Fitting a minibinder to a bacterial response regulator

This site poses a problem of mixed chemistry: an exposed strand edge offers backbone hydrogen bonds and greasy side chains, while the neighbouring helices carry both positive and negative charges. The target is a bacterial response regulator of the CheY-like receiver family, and the binder has 73 residues. All structures and binding effects here are inferred by computation, not observed.

Target sequence: MRPVLLVEDNPDDEQLTLRSLRKSNIANPVLIARNGEEALTILSELKLLPAVVLLDLKLPKLDGFEVLRQIRTSPKLKSLPVVILTSSSEDRDIIESYDSGANSYVRKPVDFTQFVEAVSQLGLYWTLVNNSPP

Starting binder: GYTKATKAEIKELAADYLKAQFPDDPEKQAEELGETLEDVLSLPMWAFYNPDTDVDYDIVKENGEYYYKEVAN

In silico complex, binder last:
């Protein structure tokens, strides 16, 4: 089963995001990166790529925009679904104006309704909740 | 807090996760365990969910040692 990659440096936001995933019936393993460099290293080392990347923009070391840019320029990674975790509506406007290559956005703190909407618009929700289809 | 874990304990956590995900398919459980365990032992931080108990096991690798914490959802 493909993991979810969560790129988040704040442990409180990590825990809230994990809880929201589980409330959404997403039982996938979650691999956690605490900064942008760690995220890219993990993506280079994984044999089974994640089903989705949940990417905080405000990260130490390498920021989330640069992580996203490197994902999109990598032949191996360029098709990965990426959901941006944003702190405010102002950040969302900036993301949209820069044509960032993100697939969707969720405002933090992550709640289960917003998350389900974001992954449903990507067509990923049923894949994530139906790891063993009937 | 975190509890220090042996590799055998990490294998048990991964096996429990796979049993919960594929409850009627022990062949699939065994197939996935080899791949899952390899990734968990090589990468720094994971959360494995058990839907039967509604608990995440947060697994951290630090300096060649493994630790876990139970997180109820």
């Amino acid at each position: 089963m493909r993991p979810v990659l969560l790129v988040e440096d704040n442990p409180d936001d990590e825990q809230l995001t994990l809880r929201s995933l589980r409330k959404s019936n997403i039982a996938n393993p979650v691999l956690i990166a605490r900064n942008g460099e760690e995220a890219l290293t993990i993506l280079s080392e994984l044999k089974l790529l994640p089903a989705v990347v949940l990417l905080d923009l405000k990260l130490p070391k390498l920021d989330g925009f640069e992580v996203l840019r490197q994902i999109r320029t990598s032949p191996k990674l360029k098709s990965l679904p990426v959901v941006i975790l944003t702190s405010s509506s102002e950040d969302r406007d900036i993301i949209e104006s820069y044509d960032s290559g993100a697939n969707s956005y969720v405002r933090k703190p992550v709640d289960f309704t917003q998350f389900v909407e974001a992954v449903s618009q990507l067509g990923l929700y049923w894949t994530l909740v139906n790891n063993s289809p009937p | 807090g975190y509890t220090k874990a042996t590799k055998a304990e990490i294998k048990e956590l991964a096996a429990d996760y796979l049993k919960a995900q594929f409850p009627d398919d022990p062949e699939k459980q065994a197939e996935e365990l080899g791949e899952t365990l390899e990734d968990v032992l090589s990468l720094p931080m994971w959360a494995f969910y058990n839907p039967d108990t509604d608990v995440d096991y947060d697994i951290v690798k630090e300096n060649g040692e493994y630790y876990y914490k139970e997180v109820a959802n």

At the start, the binder's second strand pairs with the target's edge, Met45 with target Ile32 and Ala47 with target Val30. Each candidate is compared with the parent, the best design so far, and its mutations are dropped unless it improves on that parent.

Q: What does Y49E+D58G do to predicted binding?

A: It impairs binding severely. In the parent, binder Tyr49 rests against target Arg22 and Ala27, while binder Asp58 sits near the like-charged target Glu14. Glycine removes that charge but tends to destabilise strands. No reliable complex emerges, so the cause is uncertain.

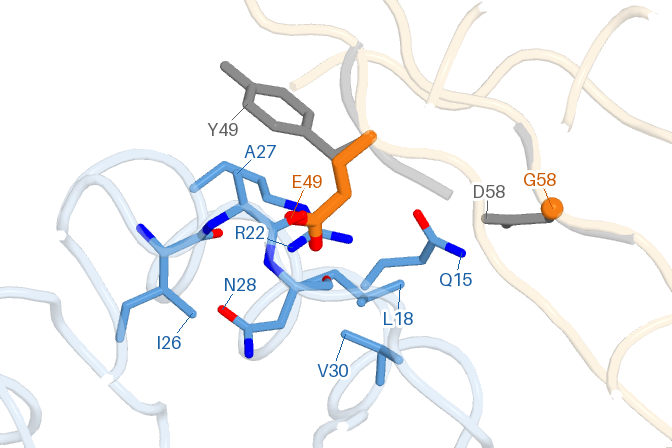
Y49E+D58G is overlaid on the parent's pose near target Arg22 and Ala27, with old side chains gray, new ones orange and target residues blue. In every panel, a dashed line is a polar contact in that particular model; only those that persist from model to model count as bonds in the text.

Q: Does Q21T+D39S+F48R+N73I damage predicted binding?

A: It does, badly, leaving no dependable pose. Binder Gln21, in the first helix, had touched target Met1 and hydrogen-bonded to target Asn131. Binder Phe48 lay against target Pro29, binder Asn73 against target Arg22, and binder Asp39 grazed target Leu46. No single loss can be blamed.

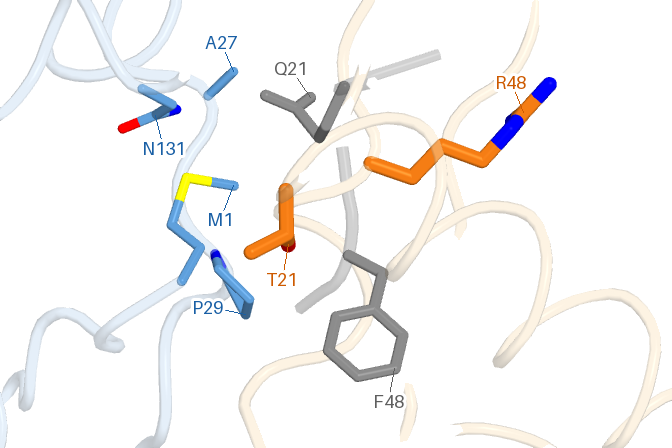
Q21T and F48R are overlaid on the parent's pose near target Met1, Pro29 and Asn131.

Q: How does L33A+D39Y+A47W+Y57L look for binding?

A: Very poor; predicted binding deteriorates and the placement becomes uncertain. Binder Ala47 had nestled against target Leu18, where tryptophan may crowd the paired strands. Binder Leu33 and Tyr57 had no lasting target contact, though replacing them could disturb the fold.

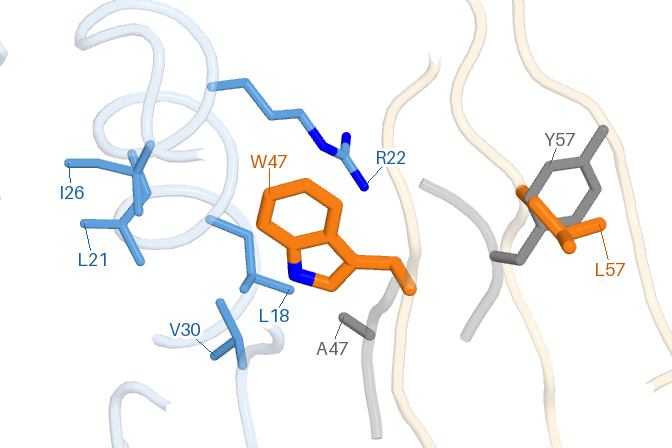
A47W and Y57L are shown with target Leu18, Arg22 and Val30.

Q: Is L43F+M45K+F48W+Y49K predicted to bind better than the parent, worse, or the same?

A: Far worse, with no trustworthy pose. All these binder positions touch the target in the parent: Leu43 meets target Leu31 and Leu46, and Met45 meets target Ile32 and Arg34. Larger rings at 43 and 48 may fit badly, and the lysines replace neutral residues beside target arginines.

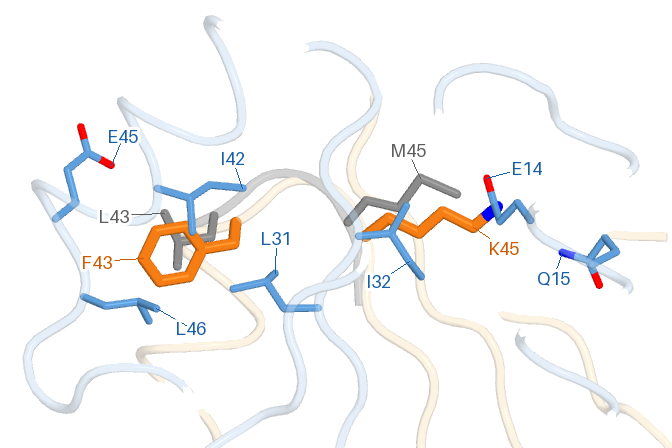
M45K and L43F are shown with target Leu31, Ile32, Ile42 and Leu46.

Q: What is the predicted effect of P44A+A47Q+F48T+Y49F?

A: Negative, and strongly so. Binder Pro44 had leaned on target Ile42 just before the pairing strand. Losing its rigidity while rewriting much of that strand may loosen the pairing, but the model is too uncertain to tell.

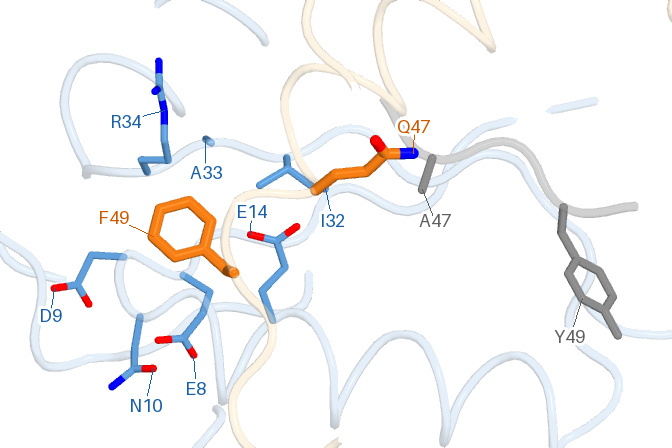
A47Q and Y49F are overlaid on the parent's pose, with target Glu14, Ile32 and Arg34 drawn.

Q: What does Q21V+F22V+M45I+W46M do to predicted binding?

A: It impairs binding greatly, and no convincing complex forms. Binder Trp46 had covered target Pro3, Pro29 and Leu31, a broad nonpolar patch that slender methionine probably covers less well. The valines also shorten binder side chains near target Asn131.

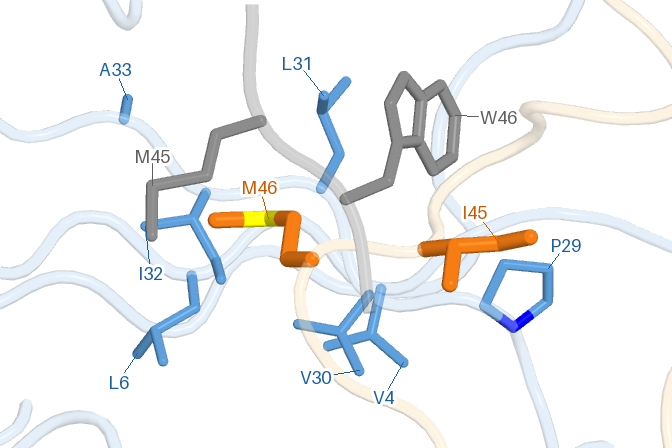
M45I and W46M are overlaid on the parent's pose beside target Pro29, Leu31 and Ile32.

Q: Does Q21N+M45R+F48M+D58L damage predicted binding?

A: It doesn't; binding improves, and this candidate becomes the parent. Binder Arg45 keeps the backbone pairing with target Ile32 and adds a salt bridge to target Glu38, despite the nearby positive charge of target Arg34. Binder Leu58 removes the acid beside target Glu14. These changes plausibly outweigh the losses, though neither is tested alone: binder Asn21 lacks the hydrogen bond to target Asn131, binder Met48 leaves target Pro29, and binder Ala47 no longer bonds to target Arg22.

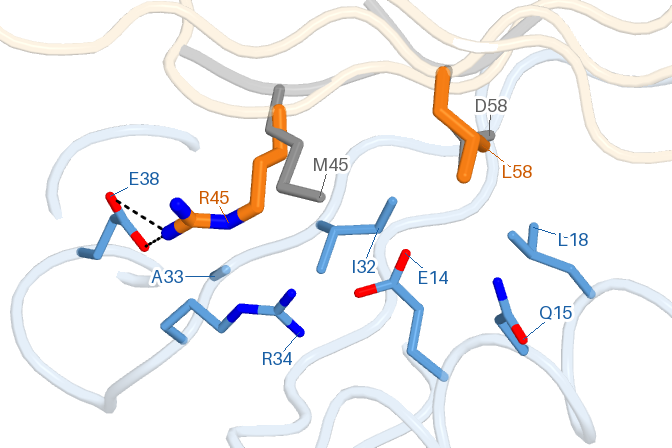
M45R and D58L are shown with target Glu14, Ile32, Arg34 and Glu38.

Q: How does N21R+P44L+A47N+V55T look for binding?

A: Very poor; predicted binding falls steeply. Binder Asn47 preserves the strand pairing but puts a polar amide against greasy target Leu18. Binder Leu44 only brushes target Glu38, whereas proline had rested on both it and target Ile42. Binder Arg21 trades target Met1 for target Ser132, and binder Thr55 stays out of contact.

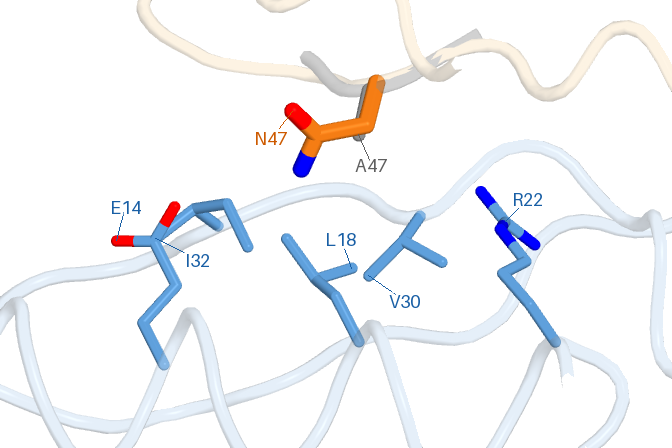
A47N is shown with target Leu18, Val30 and Ile32.

Q: Is P23W+A47R predicted to bind better than the parent, worse, or the same?

A: Much worse, with no credible pose. Arginine brings bulk and charge to the spot where binder Ala47 met target Leu18. Binder Pro23 lies outside the interface, but its replacement could alter its loop.

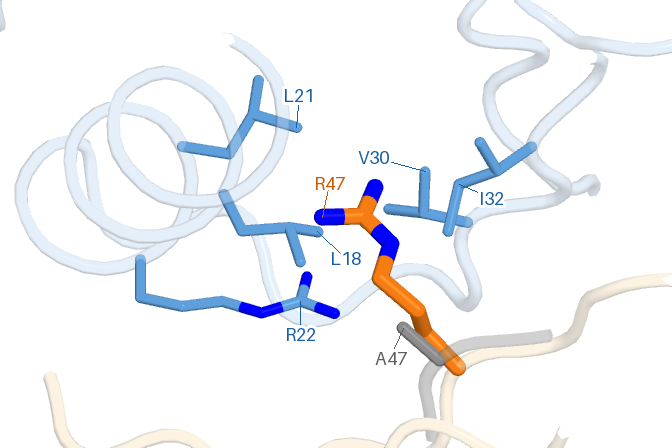
A47R is overlaid on the parent's pose near target Leu18, Arg22 and Val30.

Q: What is the predicted effect of Y49N+L58M+K69M+N73D?

A: Negative. Binder Asp73 gains salt bridges to target Arg19, Arg22 and Lys23, and binder Met58 reaches target Leu18 and Ile32, while binder Met69 makes no steady contact. However, the binder shifts, its Asn49 misses target Ala27, and packing against target Pro3 and Ile42 disappears. Added salt bridges need not mean a better design.

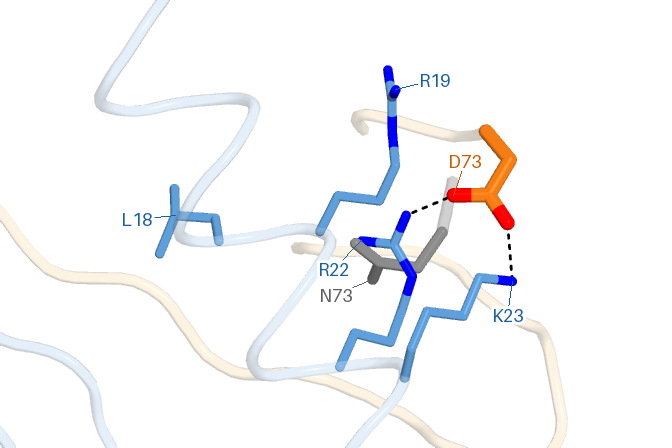
N73D is shown with target Arg19, Arg22 and Lys23.

Q: What does N21M+Y49Q+D56Q+A72E do to predicted binding?

A: It leaves binding about unchanged, so the parent stays. Binder Gln56 swaps the salt bridge to target Arg22 for packing and a hydrogen bond to the backbone of target Leu18. In a shifted pose, binder Met21 meets target Ala27 as binder Gln49 leaves it, and binder Glu72 makes a backbone hydrogen bond with target Arg19. Gains and losses seem to cancel.

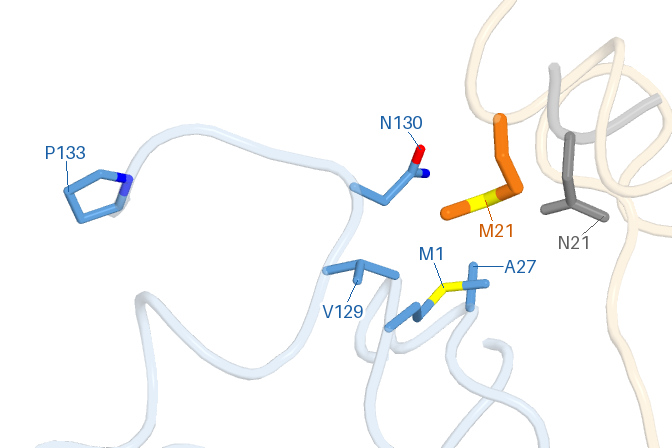
N21M is shown with target Met1 and Ala27.

Q: Does Y17R+R45Y+A47Q+L58F damage predicted binding?

A: It does, heavily, and no reliable placement remains. Tyrosine cannot reproduce binder Arg45's salt bridge to target Glu38, glutamine enlarges binder position 47, and binder Tyr17 surrenders the ring that lay against target Met1. Any of these might contribute.

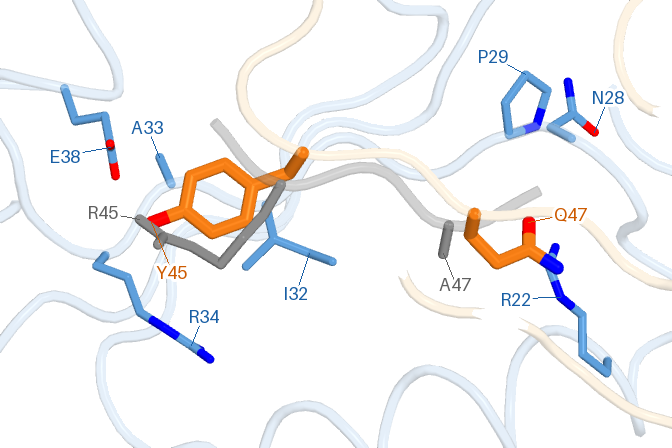
R45Y and A47Q are overlaid on the parent's pose near target Ile32, Arg34 and Glu38.

Q: How does Y17K+R45Q+D56L+A72V look for binding?

A: Very poor; the prediction finds no dependable complex. Neutral replacements for binder Arg45 and Asp56 remove the charge pairing with target Glu38 and Arg22 together, and binder position 17 again loses its ring.

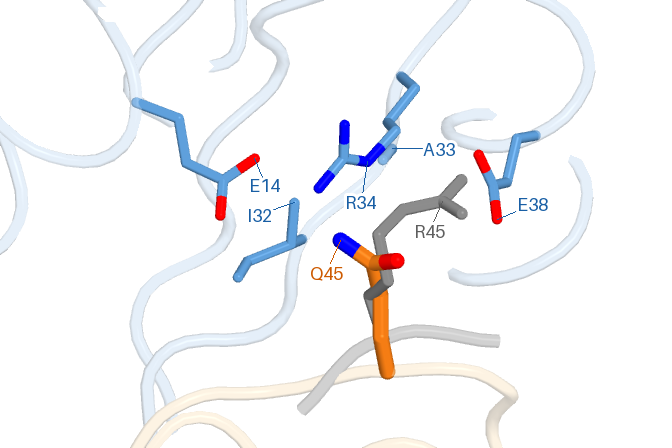
R45Q is shown with target Ile32, Arg34 and Glu38.

Q: Is R45I+A47L predicted to bind better than the parent, worse, or the same?

A: Far worse, without a convincing pose. Both new side chains might seem suited to a greasy strand edge. Yet isoleucine forfeits the bridge to target Glu38, and leucine needs more room beside target Leu18 than alanine does.

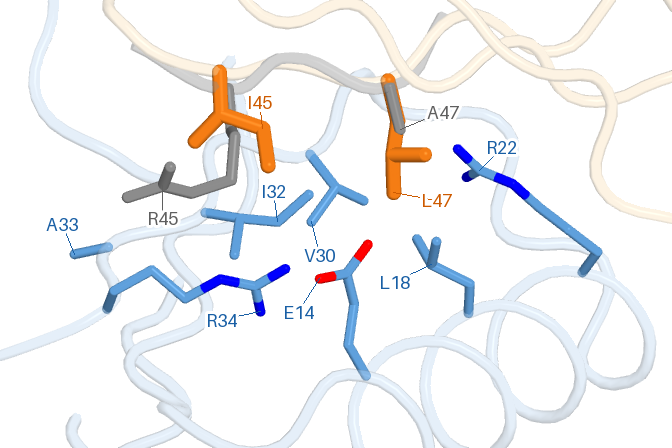
R45I+A47L is overlaid on the parent's pose near target Leu18, Val30 and Ile32.

Q: What is the predicted effect of N21R+A47L?

A: Negative. Binder Leu47 stays paired and touches target Leu18, Val30 and Ile32, while binder Arg21 bonds to the backbone of target Ala27. But binder Pro44 leaves target Ile42 and binder Trp46 leaves target Pro3. The milder decline than with R45I+A47L hints that binder Arg45 matters, although position 21 also differs.

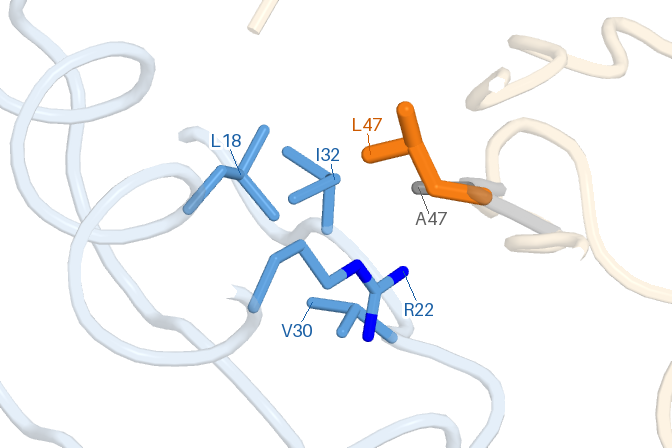
A47L is shown with target Leu18, Val30 and Ile32.

Q: What does D56E+N63G do to predicted binding?

A: It enhances binding, and both mutations are kept. Binder Glu56 holds the salt bridge to target Arg22 with a longer reach, while binder Gly63 lies in a loop without steady target contact. Binder Tyr17 gains a hydrogen bond to the backbone of target Ala27, and packing against target Pro3 and Ile42 is lost. Poorer candidates show those changes too, so the contacts do not fully explain the gain.

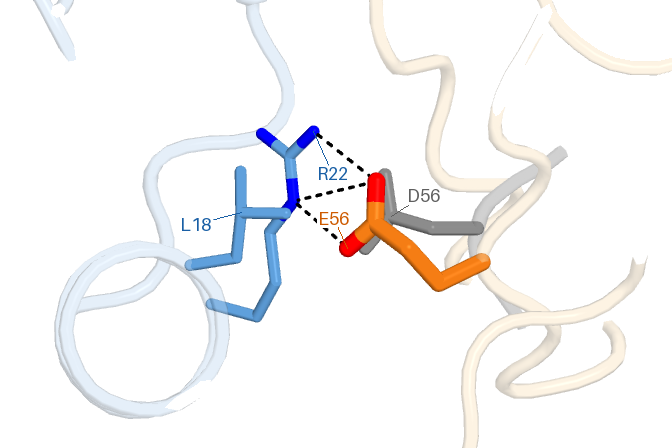
D56E is shown with target Leu18 and Arg22.

The best design overall carries Q21N+M45R+F48M+D56E+D58L+N63G. It is predicted to bind far better than the start, with a confidently modelled interface.

Final binder: GYTKATKAEIKELAADYLKANFPDDPEKQAEELGETLEDVLSLPRWAMYNPDTDVEYLIVKEGGEYYYKEVAN

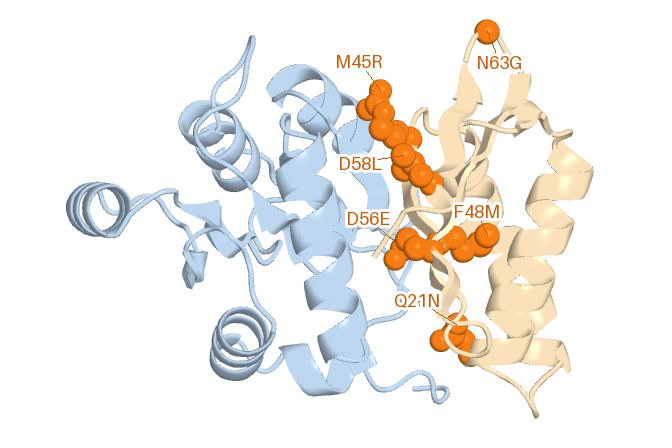
The final complex shows the target in pale blue, the binder in pale orange and the side chains changed from the start as orange spheres.

For this target, the predictions favor a binder strand paired through positions 45 and 47 with target Ile32 and Val30. They favor alanine at 47, facing target Leu18: every larger replacement fares worse, though always alongside other mutations. Around that strand they favor complementary charges, with arginine at 45 for target Glu38, glutamate at 56 for target Arg22, and uncharged leucine at 58 near target Glu14.

Nonpolar cover completes the modelled interface: binder Trp46 on target Pro29 and Leu31, binder Tyr17 on target Met1 and Pro29, and binder Val40 and Leu43 on target Leu31. The predictions argue against crowding position 47, giving up arginine at 45 or the rings at 17 and 46, and judging a design by its added contacts alone.